The target is the RTX toxin-activating lysine-acyltransferase from Alphaproteobacteria.

Target sequence: MTDTNPAPKTVAQMLGEITWLMTQSPIHKQLFIGDLEWFAMPAILVEQFRIFYGPNSPAAVALWAMVSEDTEERLKAGANKLRADEWQGGDRPWLIELIAPFGAQDEILADLSNTVFGGKPFSFHTATPDGQRVVKVYEAAEPSTLN

Starting minibinder sequence: SEEITDEDDTKSAQFNFVVSIAKERGDAAALRELLRNIPASATSQIRGAFRRIIRKMIAEVEQ

A model of the two together, with the target as the first chain:
Amino acid sequence: MTDTNPAPKTVAQMLGEITWLMTQSPIHKQLFIGDLEWFAMPAILVEQFRIFYGPNSPAAVALWAMVSEDTEERLKAGANKLRADEWQGGDRPWLIELIAPFGAQDEILADLSNTVFGGKPFSFHTATPDGQRVVKVYEAAEPSTLN
Amino acid sequence: SEEITDEDDTKSAQFNFVVSIAKERGDAAALRELLRNIPASATSQIRGAFRRIIRKMIAEVEQ
Repeated sequence: MTDTNPAPKTVAQMLGEITWLMTQSPIHKQLFIGDLEWFAMPAILVEQFRIFYGPNSPAAVALWAMVSEDTEERLKAGANKLRADEWQGGDRPWLIELIAPFGAQDEILADLSNTVFGGKPFSFHTATPDGQRVVKVYEAAEPSTLN
Repeated sequence: SEEITDEDDTKSAQFNFVVSIAKERGDAAALRELLRNIPASATSQIRGAFRRIIRKMIAEVEQ
């Protein structure tokens, strides 16, 4: 750790790093720049995102929401998008997107569990072989739970 | 019934999500790129299903 005092990154700088990561993902690069307005900007503005850095560049980004029961029901029913006000609408944790074009998804999920969600379960989408989106819950061993 | 196969994964969900967005907006070019980038983690049967579905979507948006 150096004690240099760099300026905090702006919203535009954070968006630039997320966009660069999207260009490194063959699937996310198919989104439009305009999709960032609903896809990434709400998470950035409420500080519910984390960029993971490799040695020389961003390596991954996670975007999460704390949603209401009603929003969770819509997500479980297959909704693709959140309104901006839904990102902080309640207390139910959801990983909305993980862009990790270079791998390490399991390590990132564990880090989010420990450092963002405090070991509490959080939900996210996955897919069946038919391509249907379904919900999974990430479970970590809780520190107060005995075997 | 609660044991889901390991074919569920985050990359397949991300793929399906982006495919659905491209379809909703009628973006045949994006659908063609997605057709070339079906997740390798899926079985050959599942990759075949994705190819068939995406080709159908391309035909529908280009009508």

Every structure and every effect on binding described here comes from computational prediction, and none is measured.

Problem: The starting binder is the first template, the best design so far against which a mutant is judged. Its loop residue Asp27 grazes target Phe32, and Ile46, on helix 3, rests against target Pro129. What happens with threonine in place of Asp27 and histidine in place of Ile46?

Solution: The mutant greatly underperforms in silico, with no reliable pose, so the template stays. A polar histidine may suit the nonpolar proline ring poorly, but either mutation could be responsible.

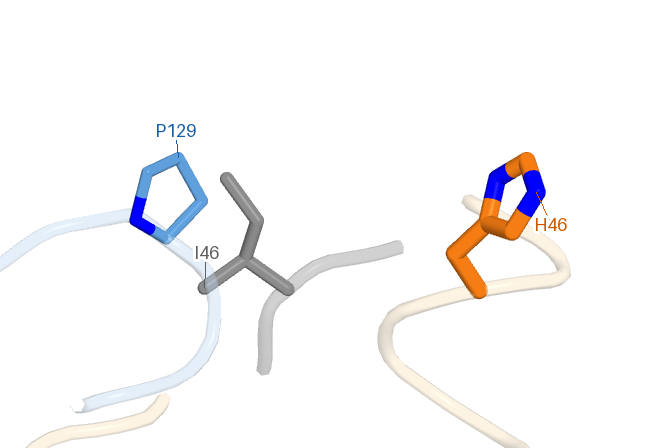
Histidine (orange) in place of binder Ile46 (gray), overlaid on the template's pose beside target Pro129 (blue). These views use one predicted model apiece and draw its polar contacts as dashes; the discussion ignores those that don't recur across predictions.

Problem: On binder helix 1, Ile21 lies against target Leu31 and Trp38. How does serine in place of Ile21 fare?

Solution: It is computed to be highly unfavorable and is dropped. The pose is uncertain, but a small, polar serine probably cannot cover the two hydrophobic side chains as isoleucine does.

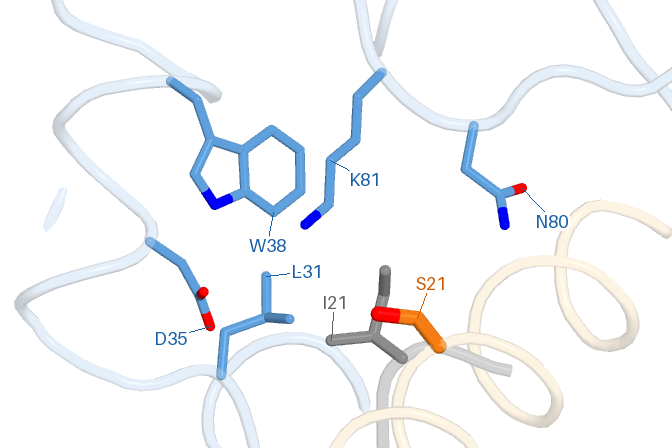
Serine in place of binder Ile21, overlaid on the template's pose near target Leu31 and Trp38.

Problem: Binder Arg25, on helix 1, leans on target Phe32 and forms a salt bridge with target Asp35, while binder Ile46 meets target Pro129. What follows from methionine in place of Arg25 and histidine in place of Ile46?

Solution: This pair underperforms badly in silico and cannot be placed with confidence, so neither mutation is kept. Methionine has no charge to offer Asp35, though the histidine, shared with an earlier losing mutant, may also contribute.

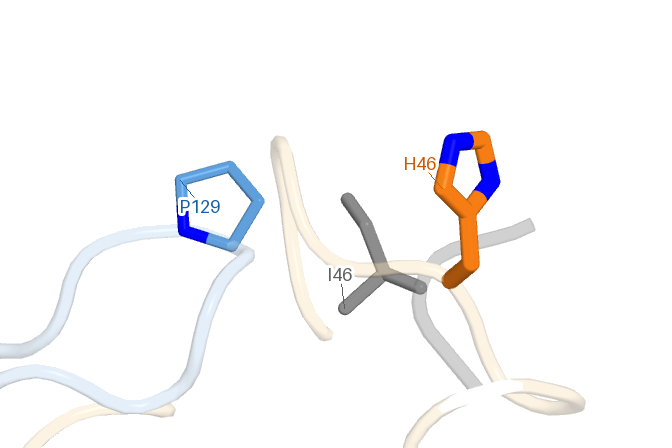
Histidine in place of binder Ile46, superimposed on the template's pose next to target Pro129.

Problem: Phe17, on binder helix 1, sits among target Trp38, Phe39, Asn80 and Arg133. What is the effect of tyrosine in place of Phe17?

Solution: Tyrosine underperforms in silico, and the template is unchanged. No dependable pose shows why, but the added hydroxyl, fixed at the tip of a rigid ring, may lack room or a well-placed partner.

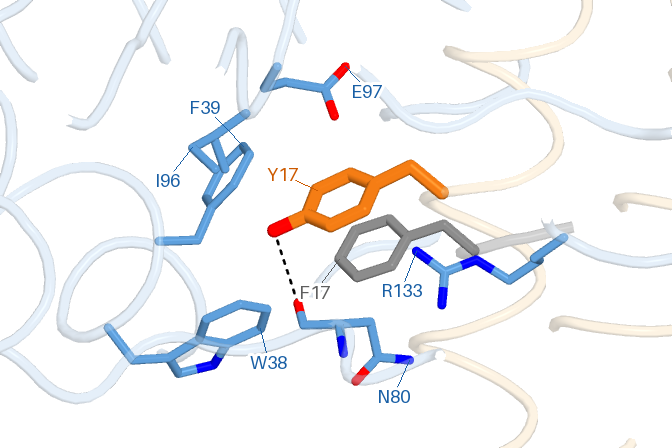
Tyrosine in place of binder Phe17, among target Trp38, Phe39, Asn80 and Arg133.

Problem: On binder helix 1, Ala13 touches target His125 and Thr126, while Gln14 touches target His28 and hydrogen-bonds to the backbone of target Leu98. How does the binder respond to asparagine in place of Ala13 and histidine in place of Gln14?

Solution: The combination is computed to be unfavorable and is set aside, its contacts unresolved. Asparagine may crowd the target's strand, or histidine may miss the backbone that glutamine reaches.

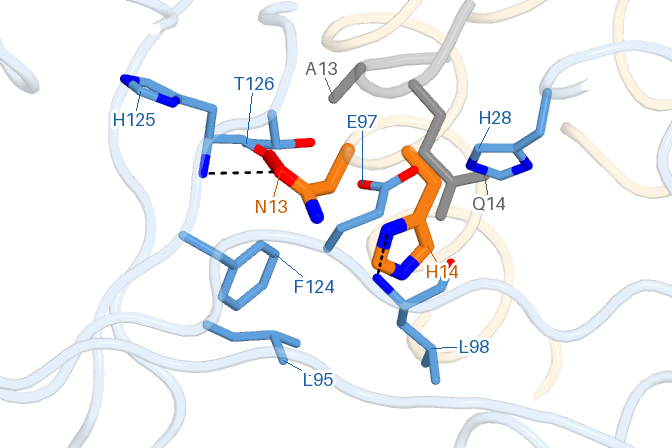
Asparagine in place of binder Ala13 and histidine in place of Gln14, near target His28, Leu98, His125 and Thr126.

Problem: Binder Gln14 bonds to the backbone of target Leu98, and binder Arg25 pairs with target Asp35. What comes of methionine in place of Gln14 and glutamate in place of Arg25?

Solution: In silico the mutant underperforms by a wide margin, and it is discarded. With no trustworthy pose, chemistry suggests two causes: methionine lacks glutamine's hydrogen-bonding amide, and glutamate would bring a negative charge up to Asp35.

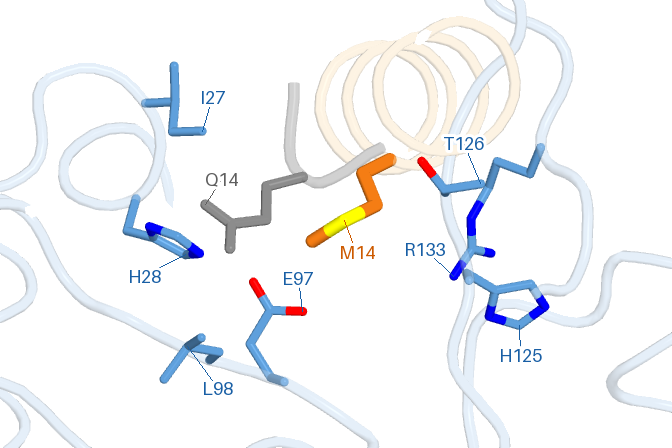
Methionine in place of binder Gln14, overlaid on the template's pose near target His28, Glu97 and Leu98.

Problem: Binder Ile21 covers target Leu31 and Trp38, and binder Leu34, on helix 2, contacts target Ile27 and Gln30. What about valine in place of Ile21 and phenylalanine in place of Leu34?

Solution: The pair is computed to be unfavorable, leaving the template as it is. The binding mode is unclear, but since both positions remain hydrophobic, the likely issue is fit: valine may be too short or phenylalanine too bulky.

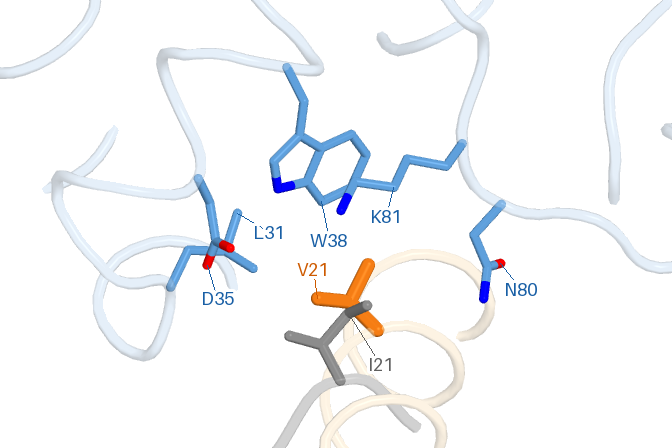
Valine in place of binder Ile21, near target Leu31 and Trp38.

Problem: Binder Gln14 engages target His28 and Leu98, while binder Ala30, on helix 2, only brushes target Gln30. How does a mutant with tyrosine in place of both Gln14 and Ala30 compare?

Solution: It underperforms severely in silico, yields no convincing pose and is not kept. A large ring may be hard to accommodate at either site, and glutamine's bond to the target backbone is probably lost.

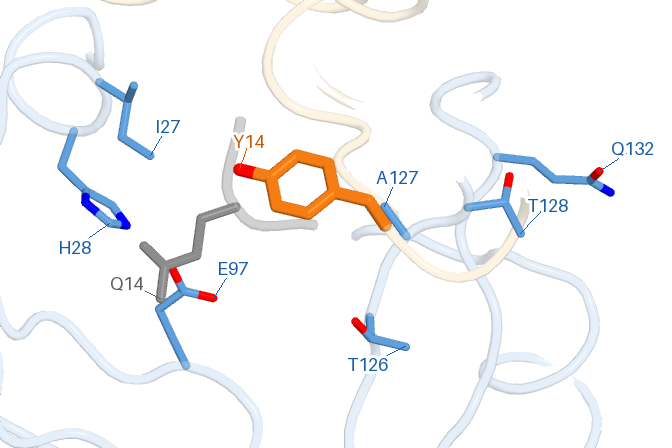
Tyrosine in place of binder Gln14, superimposed on the template's pose near target Ile27, His28 and Glu97.

Problem: Ser20, on binder helix 1, hydrogen-bonds to target Asn80, and binder Ile46 rests on target Pro129. What results from asparagine in place of Ser20 and leucine in place of Ile46?

Solution: This mutant outperforms the template in silico and replaces it. Asn20 only skims target Asn80 and Arg133, but binder Glu24 gains a hydrogen bond to Asn80. Leu46 reaches target Ala127 as well as Pro129. Either the broader packing or the rearranged polar contacts could explain the gain.

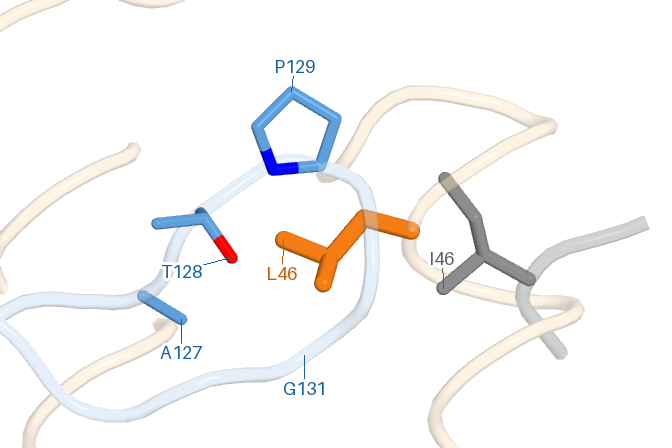
Leucine in place of binder Ile46, beside target Ala127 and Pro129.

Problem: In the new template, Gln14 touches target His28 and Leu98, bonding to the latter's backbone, and Arg25 still meets target Phe32 and Asp35. What happens with alanine in place of Gln14 and lysine in place of Arg25?

Solution: The result is computed to be strongly unfavorable, with an uncertain pose, and the template stands. Lysine preserves the charge, which casts suspicion on the loss of glutamine's amide, although arginine's flat guanidinium group may matter too.

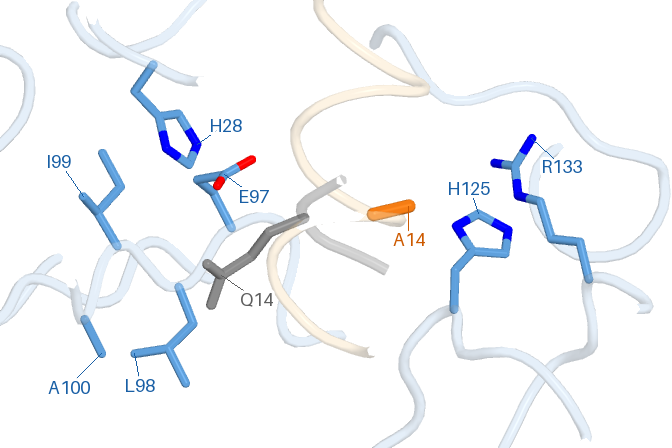
Alanine in place of binder Gln14, near target His28, Glu97 and Leu98.

Problem: Asp9, on binder helix 1, touches target Phe124, makes a backbone hydrogen bond with target Thr126 and forms a salt bridge with target Lys136. Binder Phe17 now lies against target Trp38 and Asn80, and binder Leu46 against target Ala127 and Pro129. What is the effect of leucine in place of Asp9, arginine in place of Phe17 and isoleucine in place of Leu46?

Solution: The triple mutant is computed to be favorable and becomes the template. Leu9 rests on target Ala127, and their backbones hydrogen-bond. Arg17 contacts target Phe39, bonds to the backbone of target Asn80 and forms a salt bridge with target Glu97, despite the nearby positive charge of target Arg133. The restored Ile46 touches target Pro129 and Asp130, and binder Thr10 gains a hydrogen bond to target Gln105. Pairing with Glu97 plausibly helps, but this mutant cannot apportion the credit.

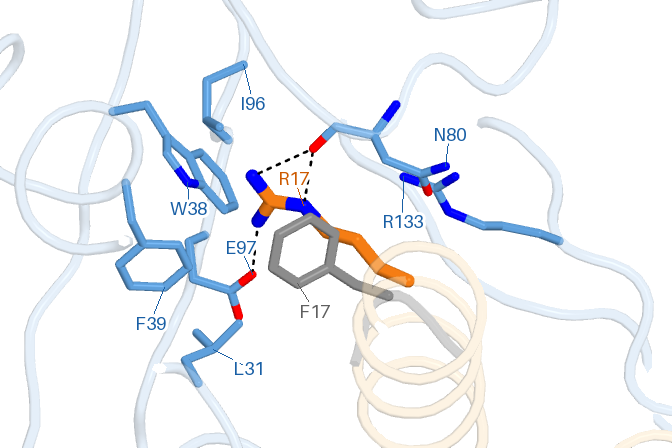
Arginine in place of binder Phe17, among target Phe39, Asn80, Glu97 and Arg133.

Problem: The binder's loop residue Asp27 makes only glancing contact with target Phe32. How does glutamate in place of Asp27 fare?

Solution: It underperforms sharply in silico, has no reliable pose and is dropped. The contacts do not explain so large a loss from a mutation that keeps the charge.

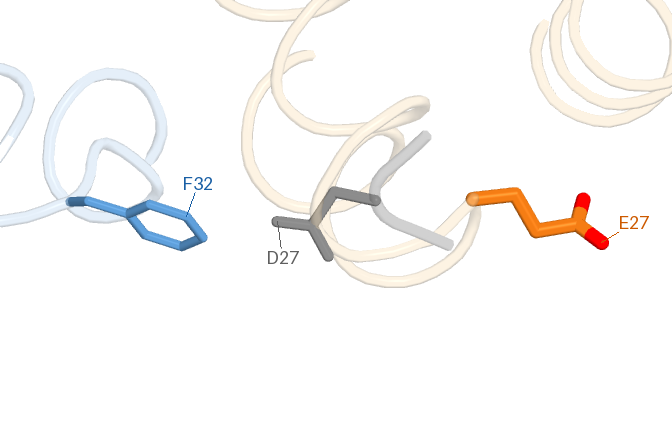
Glutamate in place of binder Asp27, overlaid on the template's pose beside target Phe32.

Problem: Asn37, on binder helix 2, sits against target Pro26. What follows from arginine in place of Asn37?

Solution: Arginine is computed to be very unfavorable, so asparagine stays. The new contacts cannot be assigned, but a long, charged side chain may fit poorly so close to the target.

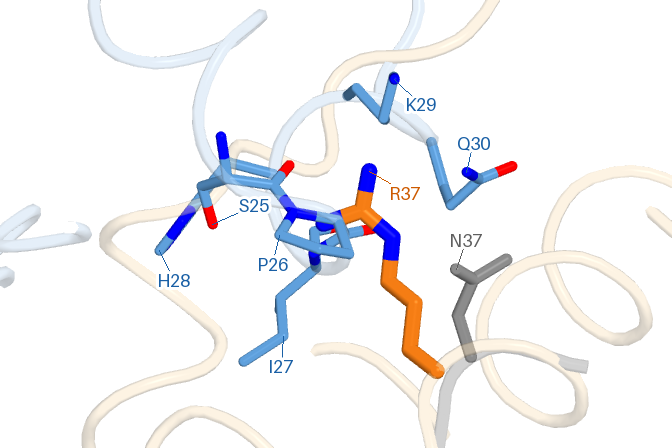
Arginine in place of binder Asn37, superimposed on the template's pose near target Pro26, Ile27 and Lys29.

Problem: At that same contact with target Pro26, what about phenylalanine in place of Asn37?

Solution: This mutant also underperforms heavily in silico and is discarded without a dependable pose. Since charged and aromatic replacements both lose, asparagine's compact size may be what suits the site.

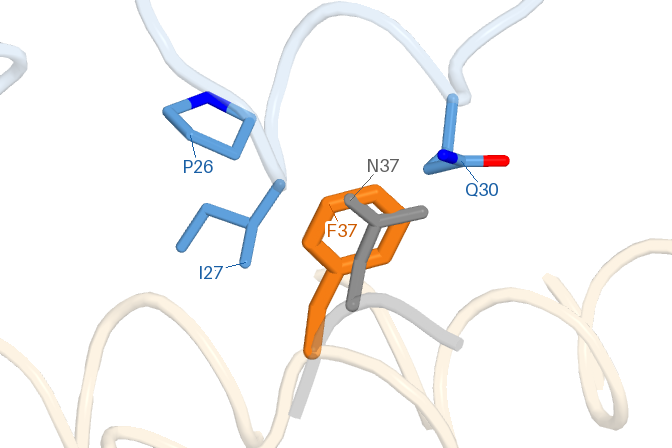
Phenylalanine in place of binder Asn37, near target Pro26, Ile27 and Gln30.

Problem: Binder Arg17 contacts target Phe39 and Asn80 and pairs with target Glu97, close to target Arg133. How does the binder respond to asparagine in place of Arg17?

Solution: The mutation is computed to be highly unfavorable, and arginine is retained. Asn17 hydrogen-bonds to Glu97 and Arg133 but gives up the salt bridge and the contacts with Phe39 and Asn80. Binder Leu9 also loses its packing against target Ala127. Arginine's reach and charge seem to outweigh any repulsion from Arg133.

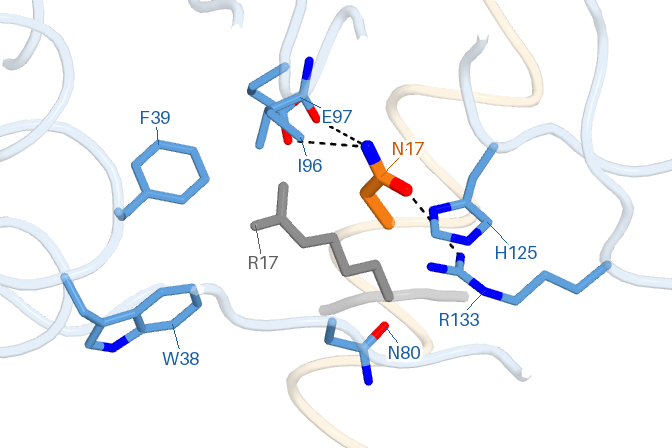
Asparagine in place of binder Arg17, among target Phe39, Asn80, Glu97 and Arg133.

Problem: Binder Leu9 meets target Ala127 through packing and a backbone hydrogen bond, while binder Arg25 engages target Phe32 and Asp35. What comes of threonine in place of Leu9 and valine in place of Arg25?

Solution: The mutant greatly underperforms in silico, its placement is doubtful, and the template holds. Valine cannot form the salt bridge, and both new residues branch close to the backbone, which may destabilize helix 1.

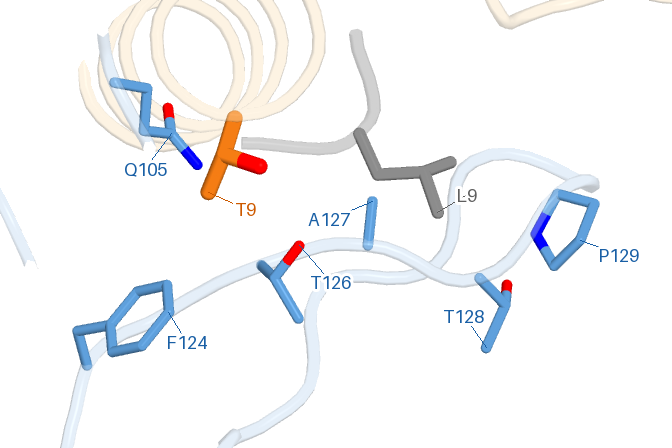
Threonine in place of binder Leu9, overlaid on the template's pose near target Thr126, Ala127 and Pro129.

Problem: Glu33, on binder helix 2, lies against target Gln30. What is the effect of arginine in place of Glu33?

Solution: Arginine outperforms by a wide margin in silico and is carried forward. It hydrogen-bonds to both the backbone and the side chain of Gln30, probably because it can donate to carbonyl oxygens as glutamate cannot. Elsewhere, binder Leu9 gains contact with target Pro129, binder Gln14 with target His28, and binder Asn16 bonds to the backbone of target Gly131.

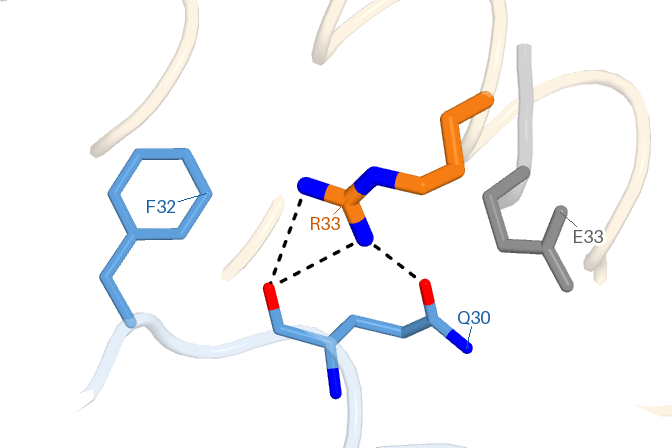
Arginine in place of binder Glu33, beside target Gln30 and Phe32.

The best design overall has leucine in place of Asp9, arginine in place of Phe17, asparagine in place of Ser20 and arginine in place of Glu33. It far outperforms the starting binder in silico, and its interface is predicted with confidence.

Final sequence: SEEITDEDLTKSAQFNRVVNIAKERGDAAALRRLLRNIPASATSQIRGAFRRIIRKMIAEVEQ

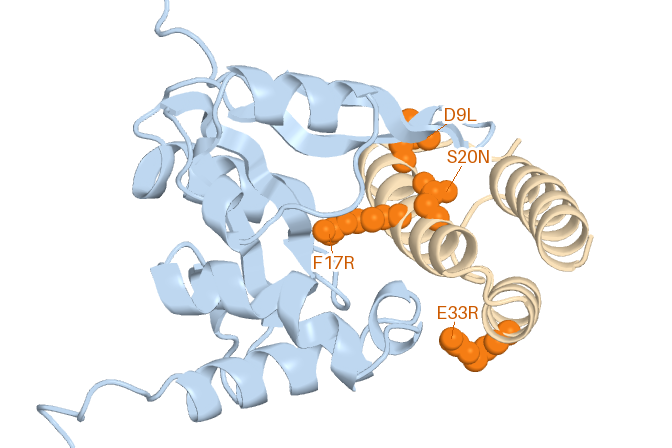
The final complex, with the target pale blue, the binder pale orange and the side chains that differ from the start as orange spheres.

The predictions favor a binder whose first helix carries most of the interface, supported by helix 2 at target Gln30 and helix 3 at target Asp130 and Gly131. Single mutations give the clearest lessons. Binder position 17 favors a long, positive side chain that reaches target Glu97 and Asn80, position 21 a hydrophobic one against target Trp38, and position 33 a long hydrogen-bond donor for target Gln30.

Combined mutations suggest, less firmly, keeping binder Ala13 small, Gln14 bonded to the backbone of target Leu98, and Arg25 paired with target Asp35. Binder Leu9, Asn20 and either isoleucine or leucine at position 46 appear in favorable mutants, but their separate effects are unknown.

The predictions disfavor serine at binder position 21, tyrosine or asparagine at 17, large side chains at 37 and even glutamate at 27. Every mutant that replaces Gln14 or Arg25, or puts histidine at 46, is also computed to be unfavorable.